Researcher: The target is a lactococcin 972 family bacteriocin from Streptomyces venezuelae: MAAAGLGTGNAMAADAGAGTAGASPARATATSGSSLVPAGSIHYSEEYQHDGLRNHLGNFWGDTPCNSGYVITGNVLGSWVGQISSFRTWSWCQANHRSGWNGTGDASGWWGGVNNYIGNWMNDRTRSVQFR

The starting binder is a nanobody: QVQLQESGGGLVQAGGSLRLSCAASGSISRLYAVDWDRQAPGKQRELVATIYSNGRTTYADSVKGRFTISRDNAKNTVYLQMNSLKPEDTAVYYCNAWEPGEDYDFYQYWGQGTQVTVSS

The predicted pose of the binder on its target:
């Protein structure tokens, strides 16, 4: 069960906040650090194994702009589980790292820019990330 | 630097209403977002509601349909209208604001908080 915990291509995250009026919930895609962020997409974040933005695991990206009133949700890749200790957002996004899949579980809170340490609460626990 | 001051808290019976205010020392129309958070004793702080720069709003599931966040740019004030209050809404309520900085970083400003107590 890789990225979509509900098993469909437009699986609904448990995000009841934004995007409910006849639209699929906004989704973020995770790709490994060796993968390019597609041209024309929005680069949400870089995710790193160690504090201080060390050992780049990969990126989140998608098509929904941040600061638009929608919460955007993406699951980490399986190889990232237990690994994220720092991150950096782009595109004027803020990220909320979650301990469960599909934006569930405990939350780190909303943070943007360079974050040299995700905090003891969420360190090595992230399964999904939300963007706003 | 923006300074924030909450007001409007107090003691209210279950089922009642309160309106919280968050007055800002400067223009709020240029902020990235304004959040209301709350923290009950012994609990983690939780996000309650957000109003974004474009005026859209989002709410925690626990308060949807009961709470409404709004703003008045002329008064530089953000409001939280809380209806149908329950004992579990008892908490210190904080407003906080996000201002864009440089290189996709943010500044964050917090109020001092206002106590809301809902009696059964």
């Amino acid at each position: 069960m890789a990225a979509a915990g509900l098993g469909t291509g437009n699986a609904m995250a448990a995000d009841a906040g934004a995007g409910t009026a006849g639209a699929s919930p906004a989704r973020a895609t995770a790709t490994s650090g060796s993968s390019l962020v597609p041209a024309g997409s929005i680069h949400y974040s870089e995710e790193y194994q160690h504090d201080g933005l060390r050992n780049h695991l990969g990126n989140f990206w998608g098509d929904t702009p941040c600061n638009s009133g929608y919460v955007i949700t993406g699951n980490v890749l399986g190889s990232w589980v237990g690994q994220i200790s720092s991150f950096r957002t782009w595109s004027w996004c803020q990220a909320n790292h979650r301990s469960g899949w599909n934006g569930t579980g405990d939350a780190s809170g909303w943070w943007g820019g360079v974050n040299n340490y995700i905090g003891n609460w969420m360190n090595d626990r992230t399964r999904s990330v939300q963007f706003r | 630097q923006v300074q924030l001051q909450e007001s409007g808290g107090g003691l209210v019976q279950a089922g009642g209403s309160l309106r919280l205010s968050c007055a800002a020392s400067g223009s709020i129309s240029r902020l990235y977002a304004v959040d209301w958070d709350r923290q009950a004793p012994g609990k983690q702080r939780e996000l309650v509601a957000t109003i974004y720069s474009n005026g859209r709003t989002t709410y925690a599931d626990s308060v949807k349909g009961r709470f409404t966040i709004s703003r008045d740019n002329a008064k530089n004030t953000v409001y939280l209208q809380m209806n149908s209050l329950k004992p579990e809404d008892t908490a210190v309520y904080y407003c906080n604001a996000w201002e864009p900085g440089e290189d996709y970083d943010f500044y964050q400003y917090w109020g001092q908080g206002t106590q809301v107590t809902v009696s059964s």

Numbering runs sequentially along each chain. How does the binder sit?

Modeller: All structures and outcomes here are computed, not measured. The binder's CDR2 lies along the target's Asn67 to Tyr70 loop. CDR3 covers the target's Trp90 to Gln94 stretch and its loop around Trp111, while CDR1 reaches Trp92 and forms a salt bridge with the target's Arg132. Each variant is compared with the template, the best design so far.

Researcher: What is the effect of Y104K on affinity?

Modeller: Predicted affinity decreases sharply. The CDR3 tyrosine lies against the target's Trp90, Ser91 and Trp92, with a backbone hydrogen bond to Gly113. With lysine, the binder cannot be placed reliably. A flexible, charged chain probably replaces that ring poorly.

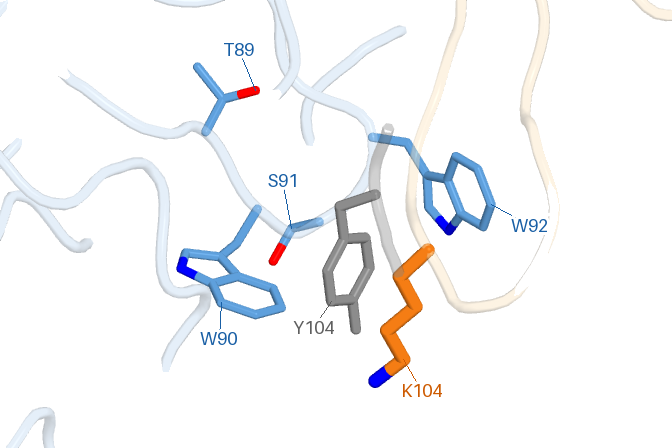
Y104K by the target's Trp90, Ser91 and Trp92, with the old side chain gray, the new one orange and target residues blue. In every panel, a dashed line is a polar contact in that particular model; the description keeps to bonds found in a majority of the models.

Researcher: Should G101R be considered a gain-of-binding variant?

Modeller: No, it is predicted to lose binding. Glycine and arginine at this CDR3 position both just graze the target's Trp92, so the contacts don't explain the loss.

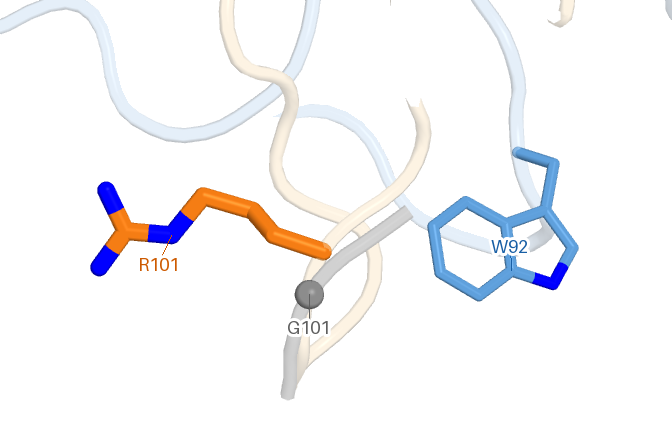
G101R beside the target's Trp92.

Researcher: Does A33N/P100L weaken the interaction?

Modeller: No, the modelled interaction tightens, and this becomes the template. In CDR1, Ala33 has no lasting contact, whereas asparagine hydrogen-bonds to the target's Gln94. In CDR3, leucine rests against the target's Trp92 as proline does. The binder shifts, losing the bonds from its Tyr32 and Tyr104 to the backbones of Arg132 and Gly113, respectively. The amide pairing may help, but neither mutation can be credited separately.

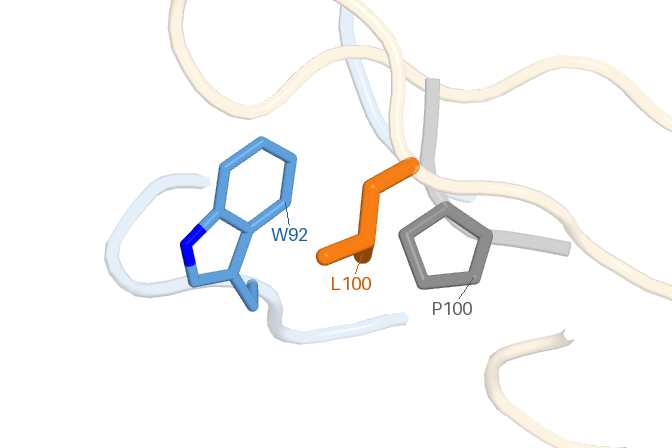
P100L beside the target's Trp92.

Researcher: Is binding better after Y104H/D105T, or not?

Modeller: It's predicted to be worse. Histidine keeps the target's Trp90 and Trp92 and hydrogen-bonds to the Ser91 and Gly113 backbones. Threonine, though, loses Asp105's contact with the target's Gly113 to a mere brush, and drops its bond to the Val114 backbone. The pose moves, and the binder's Asp103 trades a backbone bond to Arg88 for a salt bridge. The new polar contacts apparently don't compensate.

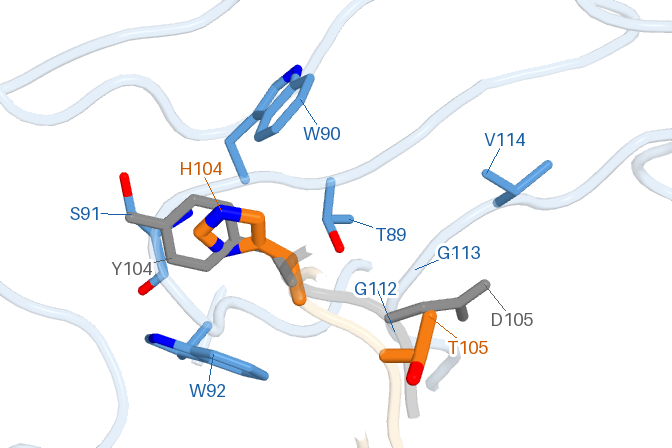
Y104H/D105T near the target's Trp90 to Trp92 and Gly112 to Val114.

Researcher: Is binding gained or reduced with Y32R/F106Q?

Modeller: Reduced, in the prediction. Tyr32 lies against the target's Asn67 and Trp92. Arginine keeps Asn67 and adds hydrogen bonds, but brings positive charge near the target's Arg132. Glutamine replaces Phe106's broad packing against the target's Trp92, Cys93, Gln94 and Gly112 mostly with hydrogen bonds, and the binder's Asp105 leaves Gly113. Repulsion or lost aromatic packing could be responsible.

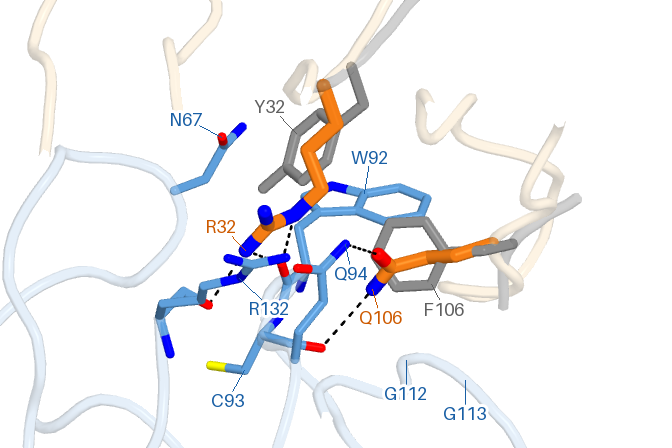
Y32R/F106Q among the target's Asn67, Trp92, Gln94 and Arg132.

Researcher: What happens to affinity when Y32D/N54T is introduced?

Modeller: Computed affinity falls. Aspartate hydrogen-bonds to the target's Asn67 but gives up the tyrosine's packing and its bond to the Trp92 backbone. CDR2 position 54 only skims the target either way, so I suspect the missing ring, though the pair can't be separated.

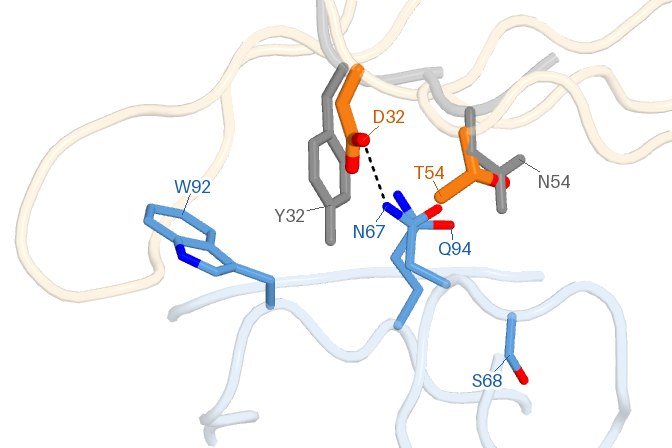
Y32D/N54T near the target's Asn67, Ser68 and Trp92.

Researcher: How does T58N affect affinity?

Modeller: Predicted affinity decreases steeply, and no dependable pose emerges. Thr58 in CDR2 makes only glancing contact with the target's Gly69, too little to explain this.

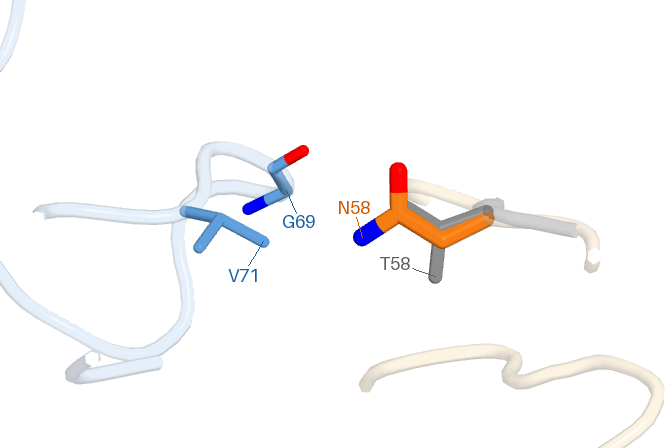
T58N overlaid on the template's pose, near the target's Gly69 and Val71.

Researcher: Is D35A/Y104S a gain-of-binding variant?

Modeller: No, it loses much of its predicted binding, and its placement is uncertain. Alanine cannot form Asp35's salt bridge with the target's Arg132, and serine lacks the ring that covers Trp90 and Trp92. Either loss could matter.

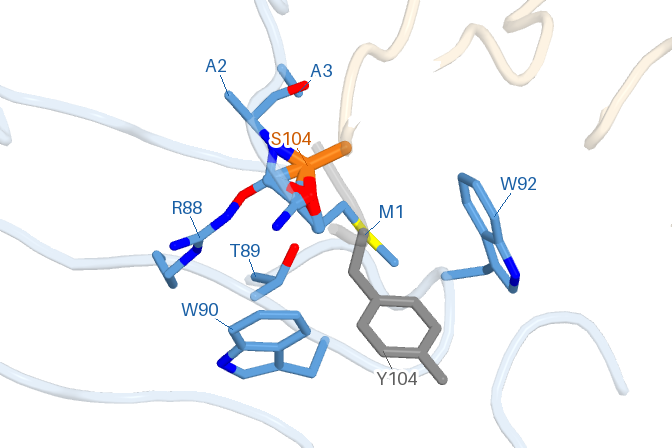
Y104S with the target's Arg88, Trp90, Trp92 and N-terminal residues.

Researcher: Does D35N/G101P weaken the interaction?

Modeller: Yes, the predicted interaction weakens greatly, with no trustworthy pose. Asparagine keeps aspartate's shape but not the charge that pairs with the target's Arg132. Proline may also constrain CDR3 where glycine grazes the target's Trp92, so charge alone can't be blamed.

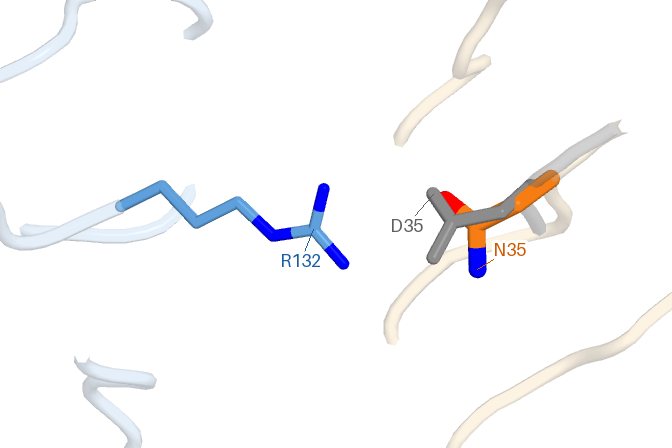
D35N overlaid on the template's pose, facing the target's Arg132.

Researcher: Is binding better after Y107N?

Modeller: Better, yes, as modelled, and the mutation joins A33N/P100L in the template. Neither tyrosine nor asparagine at this CDR3 position holds any contact with the target. The interface offers no explanation, although an effect on loop shape is possible.

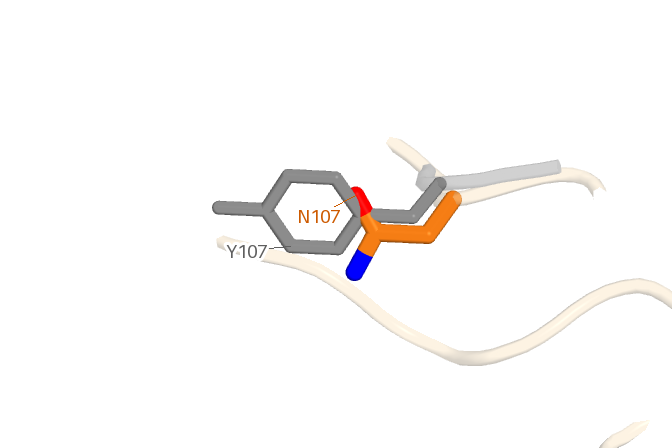
Y107N, with no target residue near enough to draw.

Researcher: Is binding gained or reduced with R56L/W98Y?

Modeller: Greatly reduced, by prediction, with no reliable docking. Arg56 in CDR2 lies along the target's Gly69 and Tyr70, hydrogen-bonding to Tyr70 and the Ser68 backbone, which leucine's side chain cannot do. Trp98 in CDR3 meets the target's Gln94, Trp110 and Trp111, and tyrosine offers less surface. Both changes may contribute.

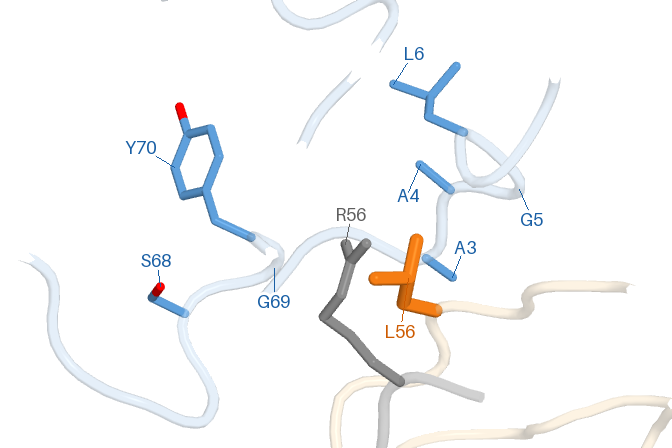
R56L with the target's Ser68 to Tyr70 and Ala3 to Leu6.

Researcher: What happens to affinity with Y104D?

Modeller: Predicted affinity falls. Aspartate still meets the target's Trp90 and Trp92, even hydrogen-bonding to the latter, but loses Ser91. The binder shifts, so its Asn54 releases the target's Ser68 and its Arg56 leaves Tyr70. The tyrosine may therefore help position distant CDR2 as well.

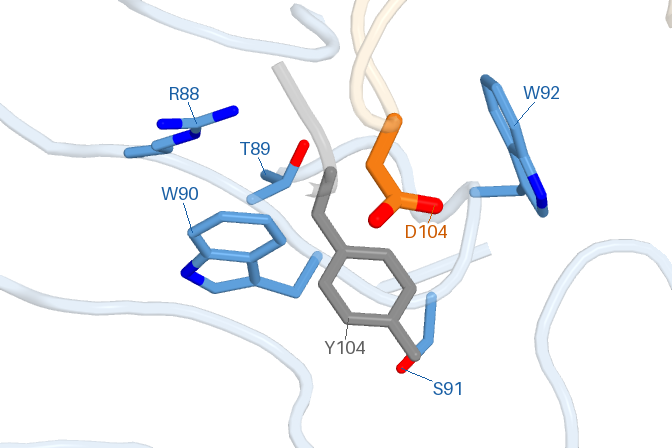
Y104D beside the target's Arg88 to Trp92.

Researcher: What is the effect of D35A/R56Y on affinity?

Modeller: Computed affinity decreases heavily, and the pose is unresolved. The salt bridge partner for the target's Arg132 disappears, and a rigid tyrosine seems unlikely to reproduce arginine's bonds to the target's Ser68 and Tyr70. Their shares are unknown.

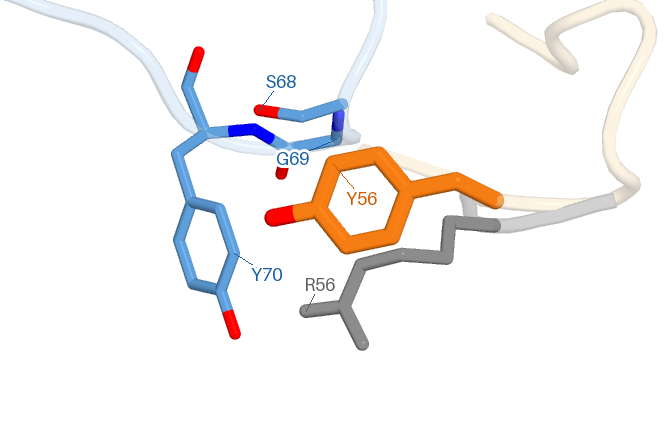
R56Y overlaid on the template's pose, by the target's Ser68, Gly69 and Tyr70.

Researcher: Should S53L/N54Q count as a gain-of-binding variant?

Modeller: No, the predicted loss is large. In CDR2, Ser53 hydrogen-bonds to the target's Asn67, and Asn54 to the Ser68 backbone. Leucine makes no stable contact, and the longer glutamine only brushes Asn67, although the binder's Asp105 gains a bond to the Val114 backbone. Short polar side chains seem to suit this loop.

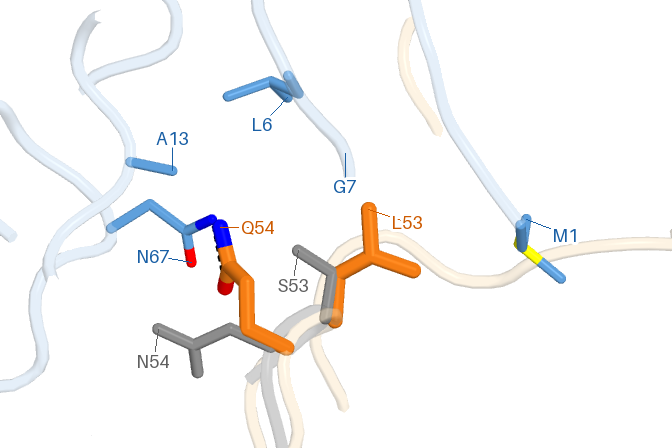
S53L/N54Q with the old binder overlaid on the new pose, near the target's Asn67 and N-terminal residues.

Researcher: Does D35L/S53D weaken the interaction?

Modeller: Yes, severely in the prediction, leaving no credible pose. Leucine puts a nonpolar group where the target's Arg132 pairs with a carboxylate, and aspartate may not preserve serine's bond to the target's Asn67. Either could be at fault.

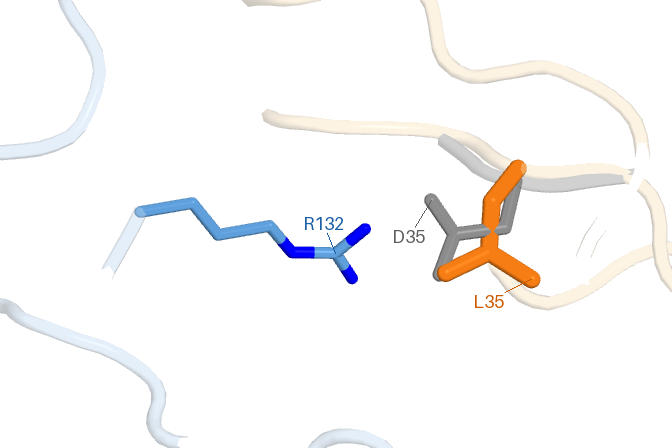
D35L overlaid on the template's pose, facing the target's Arg132.

Researcher: Is binding better after Y104G, or not?

Modeller: It's predicted to be far worse. Tyrosine's packing across the target's Trp90 to Trp92 shrinks to a faint touch on Trp92. The pose shifts, and the binder's Asp103 and Asp105 lose Arg88 and Gly113, respectively. This lone mutation supports the idea that the ring anchors CDR3.

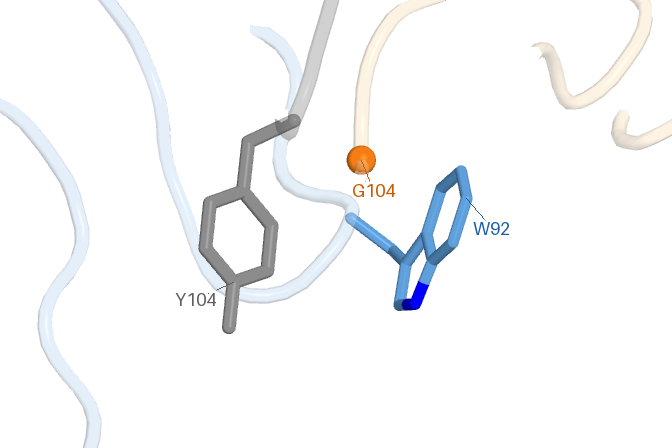
Y104G with the old binder overlaid on the new pose, beside the target's Trp92.

Researcher: Is binding gained or reduced with Y52I/F106L?

Modeller: Strongly reduced, as modelled, without a convincing pose. Tyr52 in CDR2 spans the target's Asn67, Gly69 and Arg132, while Phe106 fits against Trp92, Cys93, Gln94 and Gly112. Both replacements are hydrophobic, which suggests that ring size or flatness matters at one or both sites.

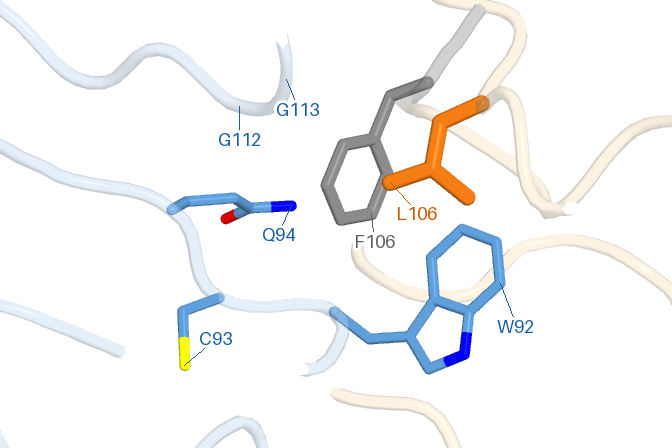
F106L overlaid on the template's pose, among the target's Trp92 to Gln94 and Gly112.

Researcher: What happens to affinity when W98D/G101D is introduced?

Modeller: Predicted affinity falls a long way, and the binder has no settled placement. A small carboxylate replaces the indole lying against the target's Gln94, Trp110 and Trp111, and another replaces the glycine near Trp92. Lost packing is a plausible cause, though position 101 may contribute.

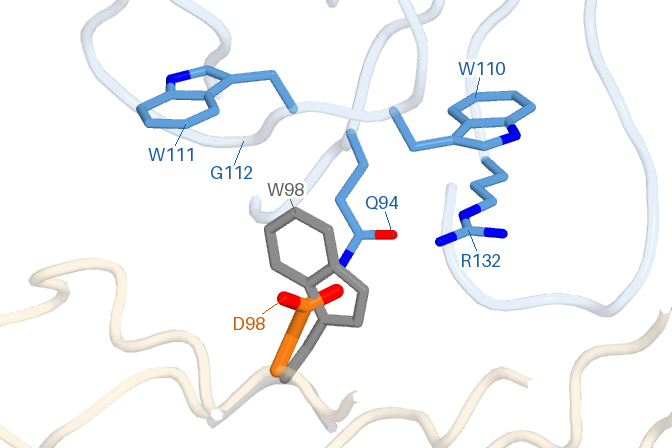
W98D overlaid on the template's pose, near the target's Gln94, Trp110 and Trp111.

Researcher: Which design comes out best overall?

Modeller: A33N/P100L/Y107N, which has a confidently modelled interface and is predicted to bind better than the start: QVQLQESGGGLVQAGGSLRLSCAASGSISRLYNVDWDRQAPGKQRELVATIYSNGRTTYADSVKGRFTISRDNAKNTVYLQMNSLKPEDTAVYYCNAWELGEDYDFNQYWGQGTQVTVSS

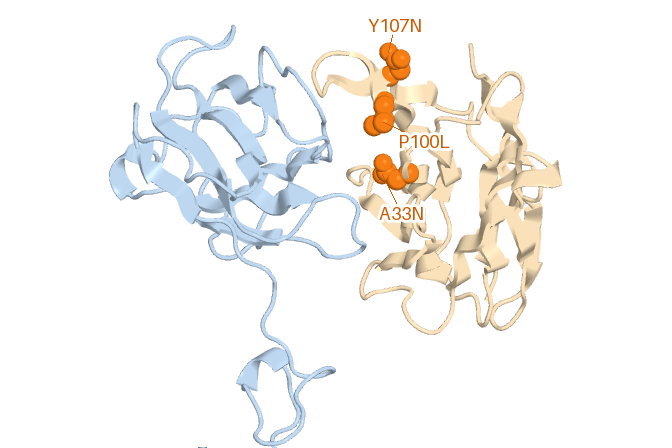
The final complex, with the target pale blue, the binder pale orange and the changed side chains as orange spheres.

Researcher: What does this target want from a binder?

Modeller: The predictions favor aromatic rings against its tryptophans. The binder's Tyr104 is the clearest case, since every replacement tried fares worse. Tyr32 and Phe106 also flank the target's Trp92, and Trp98 meets Trp110 and Trp111, though their evidence comes from paired mutations.

With the same caveat, the predictions favor an acid at binder position 35 and a ring at 52 against the target's Arg132. They also favor short polar residues at 53 and 54, and arginine at 56, along its Asn67 to Tyr70 loop. Keep the binder's Asn33 and Leu100 together, and retain Asn107, Thr58 and Gly101, although contacts don't explain those last preferences. Avoid trading rings for small or charged groups, even when new hydrogen bonds appear, and avoid removing the acid or adding positive charge beside the target's Arg132.